Target sequence: MYDLKWILDHDDKYRYQLLDRMRMDCAYYLGNGQIYENHLWADNEKEQIEYMKAIWNSFPAESKPEWLTYEQILECEEKMMALKVLKEAQV

Starting nanobody (VHH): QLQLVESGGGLVQAGGSLRLSCTASGSAGVFGWFRQGPGKEREFVAVIGIRLKKTYYVDSVKGRFTISRDNAKNTLYLQMNSLKSEDTAVYYCAAATSIFEDSWYWGKGTRVTVSS

Here is the predicted structure of the unmutated complex.
């Protein structure tokens, strides 16, 4: 339904709010959401991380959100990869 | 294009130790070890995240195996202690640059045989 161009065509307020929502969805996915992708705004890990990176990069340096660094997006991606492998190994 | 080359496999007596190495040609987000025993499907053994350095293990190897990485040499290790016959397998080094399903890269494997 949504694509990256549609997301990035929105104003700063919408993009900040969406990025914050996606950040919280990742925290839930990694914790009590038990690595189920339908807890993510984008409905899958690939697009979730891709969109978060693109939205974050869309802000100029002085306007990067104070509550989320690019490194934290990469850390989220790392956790997703590791925990998905661990979850799939549990039988 | 990430290339992974394992080494260190061999024949070892039960109760013994062995250290596997894997040299990577580039960067990745996570590195791991998998194994495939005779007549079994490939199974997860251990994974380490590069940024957080957090390690995860399958239950059957916890306390016996240690995954680690030497950043300077871009080399992944698996220290295997207290080896058992059920650890006999081809061990594969693996790496992923992203969380996408087609982003895992695999080495050719190194054979570990644990004799009783």
């Amino acid at each position: 339904m949504y694509d990256l161009k549609w997301i990035l065509d929105h104003d700063d307020k919408y993009r900040y709010q969406l990025l914050d929502r996606m950040r919280m969805d990742c925290a839930y996915y990694l914790g009590n959401g038990q690595i189920y992708e339908n807890h993510l705004w984008a409905d899958n890990e690939k697009e979730q991380i891709e969109y978060m990176k693109a939205i974050w990069n869309s802000f100029p340096a002085e306007s990067k959100p104070e509550w989320l660094t690019y490194e934290q997006i990469l850390e989220c991606e790392e956790k997703m990869m590791a925990l998905k492998v661990l979850k799939e190994a549990q039988v | 294009q990430l290339q992974l080359v394992e080494s260190g496999g061999g024949l070892v007596q039960a109760g013994g130790s062995l250290r596997l190495s894997c040299t990577a040609s580039g960067s990745a987000g996570v590195f791991g070890w998998f194994r495939q025993g005779p007549g079994k499907e490939r199974e997860f053994v251990a994974v380490i995240g590069i940024r957080l350095k957090k390690t995860y293990y399958v239950d059957s190897v916890k306390g016996r195996f240690t995954i680690s990485r030497d950043n300077a040499k871009n080399t992944l290790y698996l220290q295997m202690n207290s080896l058992k016959s059920e650890d006999t397998a081809v061990y594969y080094c693996a790496a992923a640059t992203s969380i996408f399903e087609d982003s895992w890269y695999w080495g050719k494997g190194t054979r570990v045989t644990v004799s009783s």

The target was a bacterial large polyvalent protein-associated domain-containing protein, or possibly one domain of it. The site was helical, with a main stretch from E71 to A89 and a smaller patch from E45 to K53. Residues are numbered sequentially along each chain, without an antibody numbering scheme. Every structure and binding outcome here was computed, and nothing was measured.

In the starting model, the backbone of binder residues I50, R51 and L52 hydrogen-bonded to target E78, and R51 formed a salt bridge with target E71. Binder F34, F44, V47, Y56 and W104 covered a hydrophobic stretch from target A82 to A89. Binder V30 lay against target E78 and M81, while binder I99 and F100 reached the smaller patch.

Changing S to A at position 98 left predicted binding about where it was. The serine only grazed target E77 and M81, and the alanine did likewise while also brushing target K53. Binder I99 lost its contact with target I49, apparently at little cost. The starting sequence remained the working design.

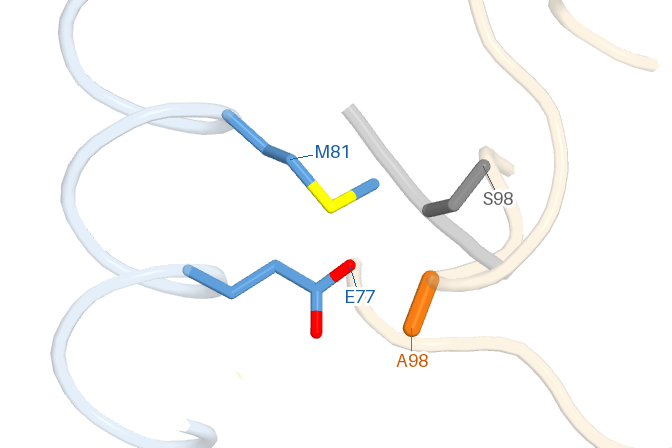
S to A at position 98 is shown by target E77 and M81, with the old side chain gray, the new one orange and target residues blue. In every panel, a dashed line is a polar contact in that particular model; only those that persist from model to model count as bonds in the text.

The predicted effect of L to R at position 52 was strongly unfavorable. The leucine had rested against target E75 and K79, but with arginine the binder could not be placed reliably. A long, positive side chain may have been a poor neighbor for target K79.

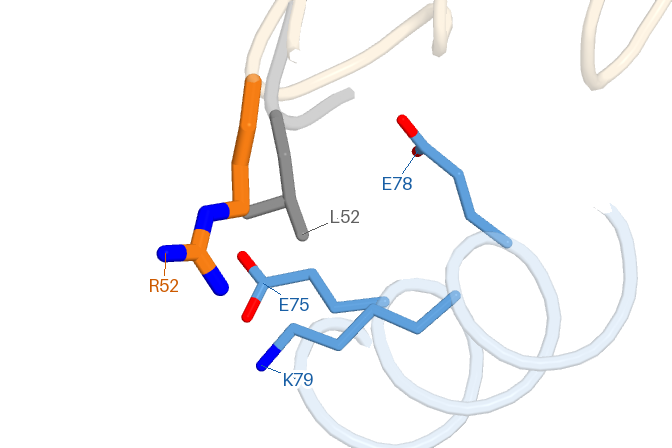
L to R at position 52 is laid onto the earlier design's pose, with target E75, E78 and K79.

The models suggested that G to V at position 49 weakened binding. The glycine sat at the edge of contact with target E78, and the valine variant had no dependable bound arrangement. A side chain here may have crowded the adjoining binder backbone that held E78.

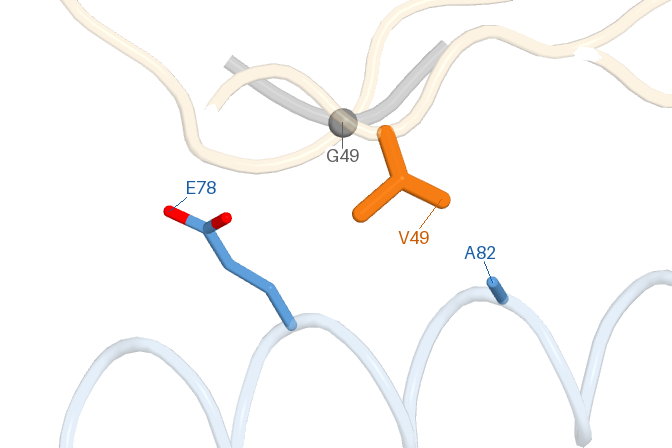
G to V at position 49 is shown with target E78 and A82.

With V changed to L at position 30, predicted binding went up. The valine had touched target E78 and M81, whereas the leucine touched M81 and A82. Its extra reach probably brought it onto a more uniformly nonpolar surface. This became the working design.

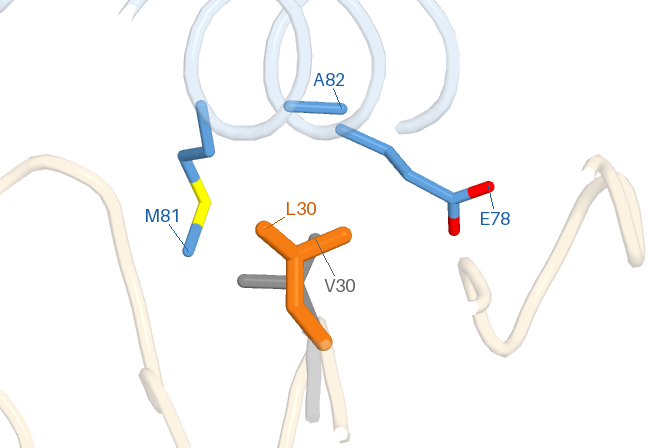
V to L at position 30 appears beside target E78, M81 and A82.

The computed effect of G to S at position 29 with L to S at position 52 was favorable. G29 had only skimmed target E78, while S29 packed against target M81. S52 gave up the leucine's packing against target E78 and K79, but kept the E75 contact and backbone bond and added another hydrogen bond to E78. A small hydroxyl suits a carboxylate, though either change could have supplied the gain. Both were carried forward.

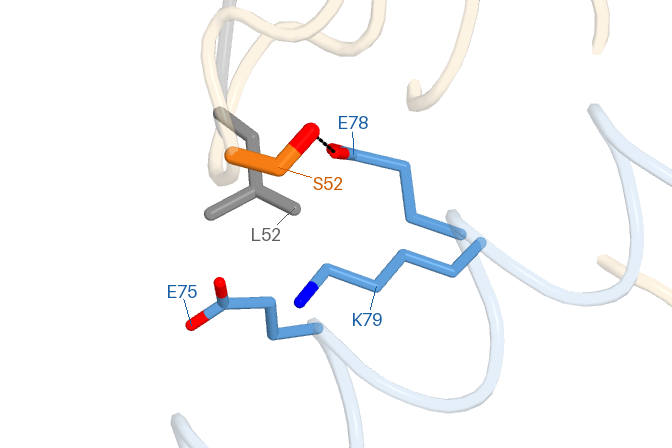
L to S at position 52 is shown with target E75, E78 and K79.

S to P at position 98 was predicted to weaken binding greatly. The serine's faint contacts with target E77 and M81 disappeared, binder I99 came away from target E45 and K46, and binder S29 left M81. New packing by binder L30, V47 and W104 did not compensate. Since alanine had been tolerated, proline's constrained backbone probably distorted the loop.

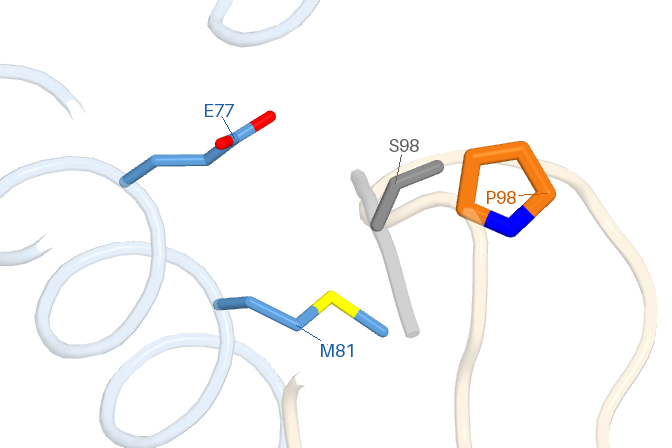
S to P at position 98 appears beside target E77 and M81.

When A was changed to S at position 28, modelled binding stayed about level. Neither residue made lasting contact with the target, which probably explained the indifference, although binder S29 slipped off target M81. The change was not kept at this step.

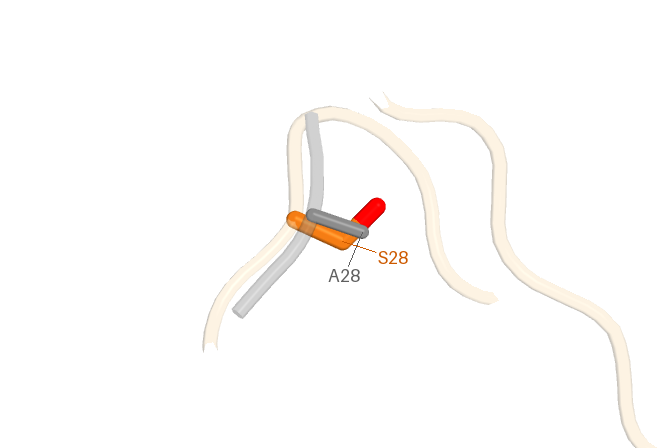
A to S at position 28 is shown with no target residue near enough to draw.

For L to F at position 30, the predicted effect was strongly unfavorable. The leucine had fitted against target M81 and A82, while phenylalanine left the binder's placement uncertain. The space that favored leucine over valine seemed ill suited to a broad, rigid ring.

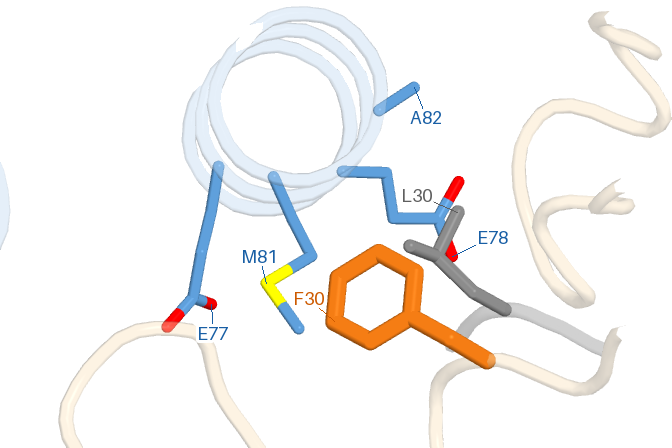
L to F at position 30 is shown with target E77, E78, M81 and A82.

A design combining S to F at position 29, S to D at position 52, I to L at position 99 and F to L at position 100 was expected to bind far more weakly. F29 added contacts with target L74 and E77, but D52 lost the serine's extra hydrogen bond and put a negative charge beside target E78. L99 lost target K46, and L100 lost target I49 and E50 while gaining a backbone bond to K46. The salt bridge from binder D102 to K46 also broke. Charge repulsion was a plausible contributor, but no change was isolated.

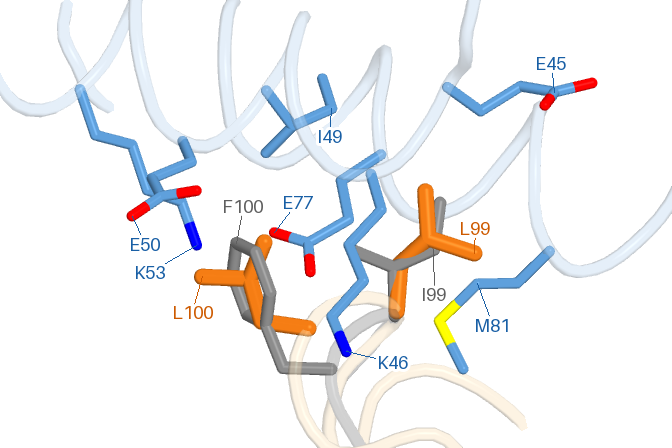
I to L at position 99 and F to L at position 100 are shown with target residues including K46, I49, E50 and M81.

Changing I to V at position 50 made little difference to predicted binding. Both residues held target E78 through the backbone, a bond that did not seem to need isoleucine's extra carbon. The working design was unchanged.

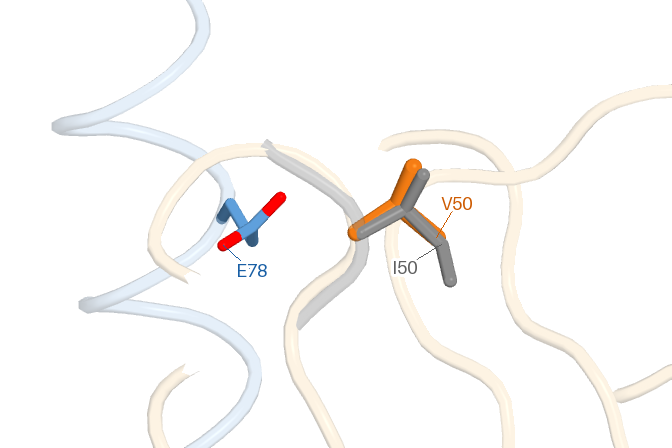
I to V at position 50 appears beside target E78.

The computed effect of G to Y at position 49 was severely unfavorable. Glycine had made only glancing contact with target E78, and tyrosine yielded no trustworthy complex. Together with the valine result, this suggested that there was little room for a side chain here.

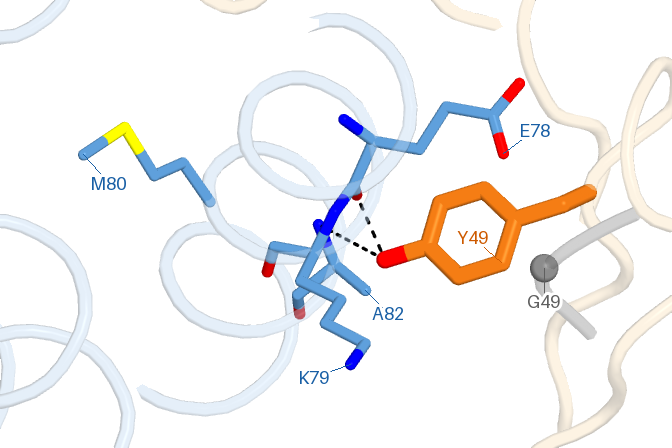
G to Y at position 49 is shown with target E78, K79, M80 and A82.

The models indicated that L to V at position 30 with S to G at position 98 weakened binding sharply. L30 had lain against target M81 and A82, and S98 near E77 and M81, but the variant's contacts could not be read with confidence. The valine undid an earlier gain and the glycine may have loosened the loop carrying binder I99, though their shares were unknown.

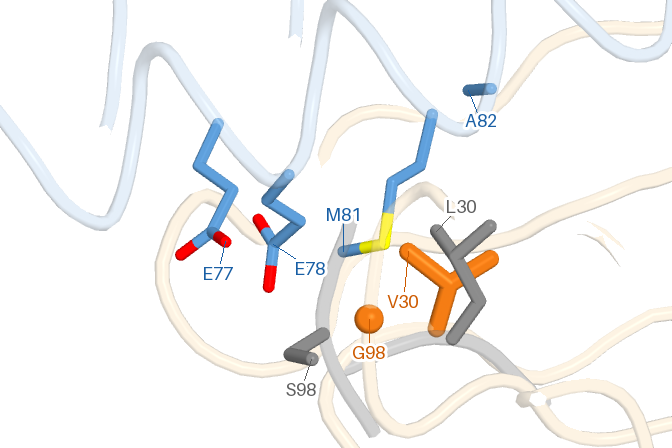
L to V at position 30 and S to G at position 98 appear with target E77, E78, M81 and A82.

With S to T at position 52 and F to M at position 100, predicted binding held roughly steady. T52 preserved the hydrogen bonding to target E78 and touched target K79, and binder S29 gained a hydrogen bond to E78. M100 kept target K46 but lost I49 and E50. The changes may each have been neutral or may have cancelled, and neither was kept.

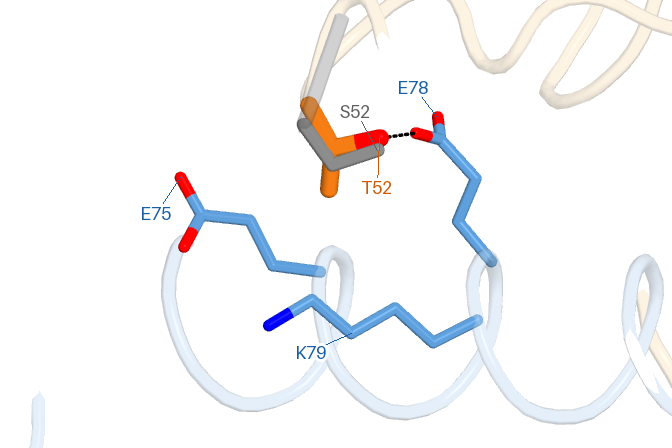
S to T at position 52 is shown with target E75, E78 and K79.

Together, I to R at position 50, R to W at position 51, S to G at position 98 and I to K at position 99 had an unfavorable predicted effect. The backbone bonds to target E78 survived, but W51 could not replace the salt bridge to target E71. G98 hardly met the target. K99 merely brushed target E77 and M81, where isoleucine had nestled among those residues and E45, K46, I49 and M80. Losing that packing and the salt bridge probably mattered, though the changes could not be separated.

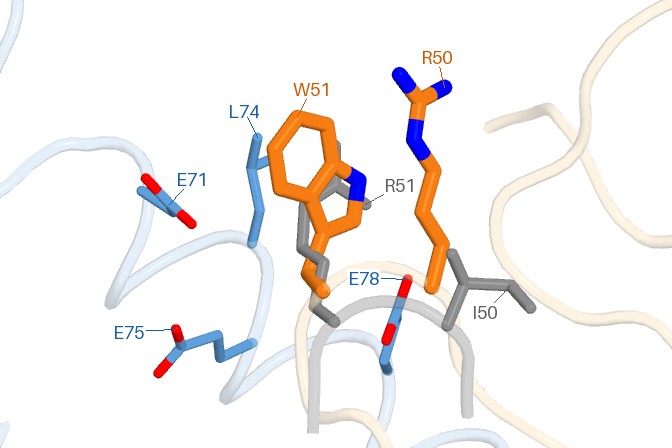
R to W at position 51 and I to R at position 50 appear with target E71, L74, E75 and E78.

A design carrying A to S at position 28, I to V at position 50, K to V at position 54 and A to K at position 96 was predicted to bind more strongly. S28 still lacked steady contact, and V50 kept the backbone bond to target E78. V54 packed against target K79 and binder K96 against target M81, where both predecessors had scarcely reached. Valine may have relieved repulsion between lysines, while the long stem of K96 offered nonpolar surface to the methionine. The first two changes had been neutral alone, which pointed toward the other pair without singling out either. All four entered the working design.

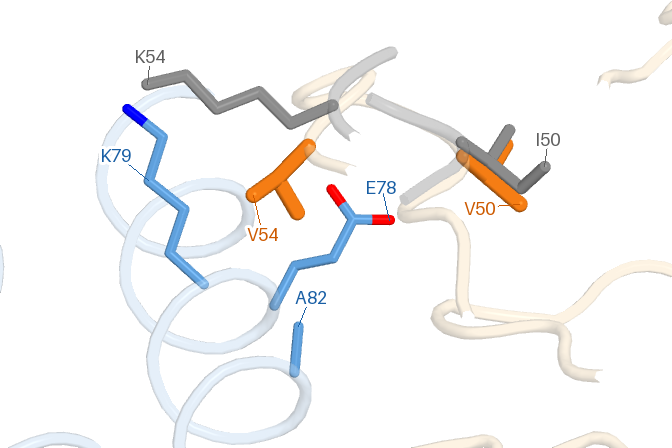
K to V at position 54 and I to V at position 50 are shown with target E78, K79 and A82.

Changing V to Y at position 50 raised predicted binding. Both residues made the same backbone bond to target E78, so their own contacts did not explain the gain. Binder S29 returned to target M81, which hinted at an indirect effect on the nearby loop. The tyrosine was carried forward.

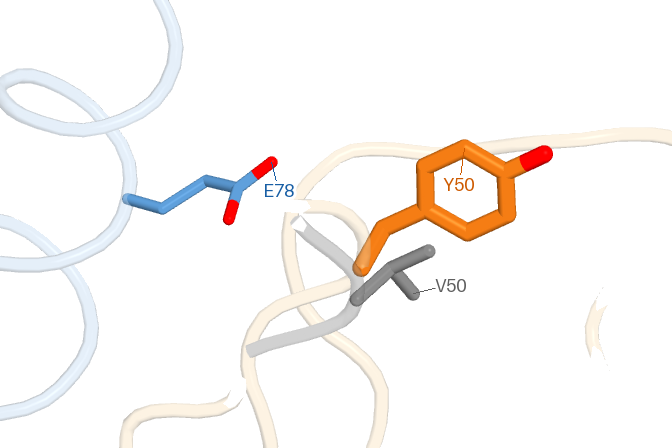
V to Y at position 50 appears beside target E78.

The modelled effect of Y to K at position 50 was unfavorable. The backbone bond to target E78 persisted, and the lysine formed no salt bridge with it. Binder S29 traded its packing against target M81 for a hydrogen bond to E78, so the effect may again have been indirect.

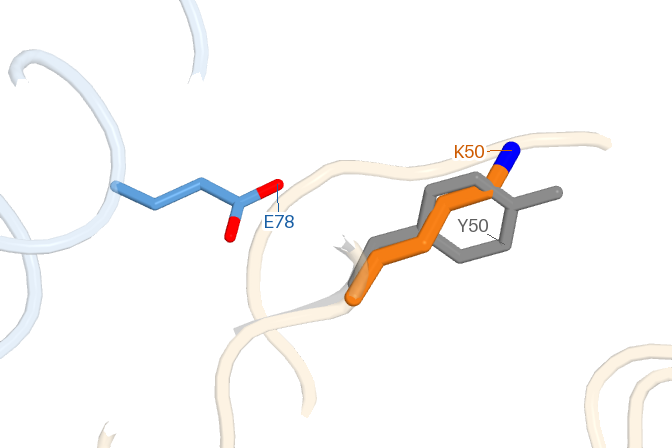
Y to K at position 50 is shown with target E78.

L to F at position 30 with Y to W at position 56 was expected to weaken binding greatly. F30 touched target E78 as well as M81 and A82, and W56 exchanged target L83 for K79. Binder S29 lost target M81, and binder V54 lost target K79. The larger rings may have displaced their neighbors, but F30 had fared very poorly alone, leaving the role of W56 unclear.

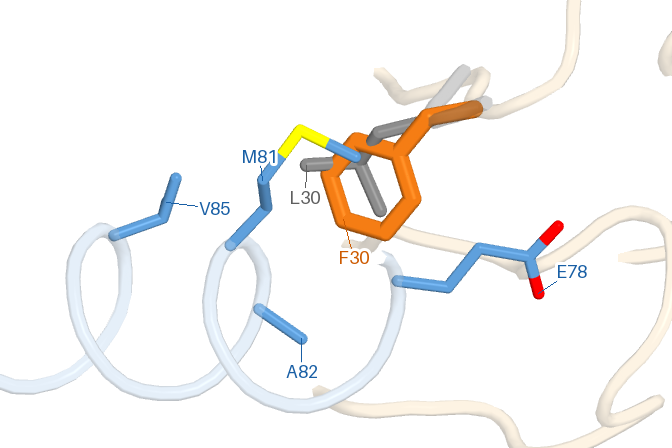
L to F at position 30 appears with target E78, M81, A82 and V85.

With S to I at position 52, K to R at position 96, T to V at position 97 and F to M at position 100, predicted binding fell steeply. I52 kept the backbone bond to target E78 but had no hydroxyl for the additional one. R96 still met target M81, position 97 stayed out of contact, and M100 lost target I49. Binder F44 and V54 also lost target L86 and K79, respectively. The missing hydroxyl was only one possible cause, and none of these changes was kept.

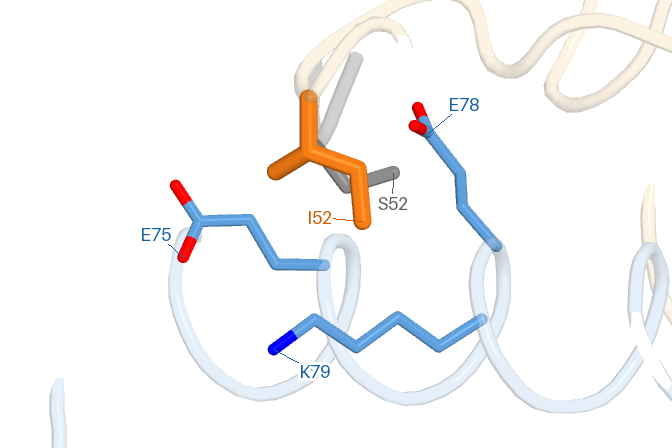
S to I at position 52 is shown with target E75, E78 and K79.

The best design overall was the one that introduced Y50, and its predicted binding was far better than that of the start. It differed from the starting sequence by S28, S29, L30, Y50, S52, V54 and K96.

Final sequence: QLQLVESGGGLVQAGGSLRLSCTASGSSSLFGWFRQGPGKEREFVAVIGYRSKVTYYVDSVKGRFTISRDNAKNTLYLQMNSLKSEDTAVYYCAAKTSIFEDSWYWGKGTRVTVSS

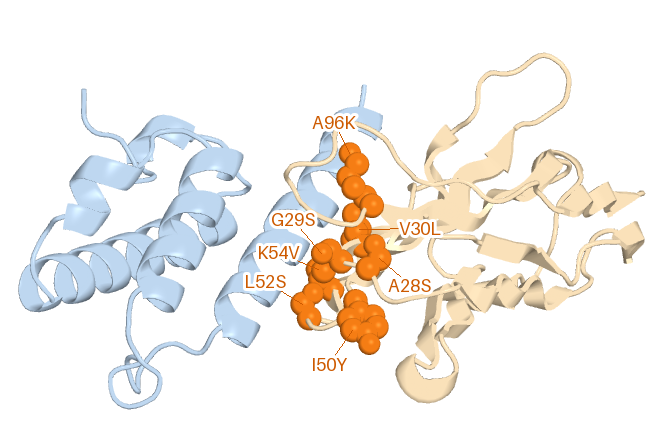
The whole final complex is shown with the target pale blue, the binder pale orange and the side chains that differ from the start as orange spheres.

The predictions favored a binder that held target E78 with the backbone of positions 50 to 52. Arginine at position 51 supplied salt bridges to target E71 and E78, and a small hydroxyl side chain at position 52 added a hydrogen bond. Tyrosine did best at position 50, for reasons the contacts left open. Around this polar center, the models favored nonpolar packing: binder L30 on target M81 and A82, binder S29 and K96 beside M81, and binder V54 on target K79. Hydrophobic I99 and F100 of the binder reached the patch around target K46 and I49, with acidic binder D102 paired to K46. Binder F44, V47, Y56 and W104 covered target A82 to A89, although none was varied alone.

The predictions argued against valine or tyrosine in place of binder G49, phenylalanine at position 30, lysine at position 50, arginine at position 52 and proline at position 98. Aspartate or isoleucine at position 52, tryptophan at position 51, glycine at position 98 and lysine at position 99 also appeared in designs predicted to bind more weakly, but only alongside other changes, so the case for avoiding them was less certain.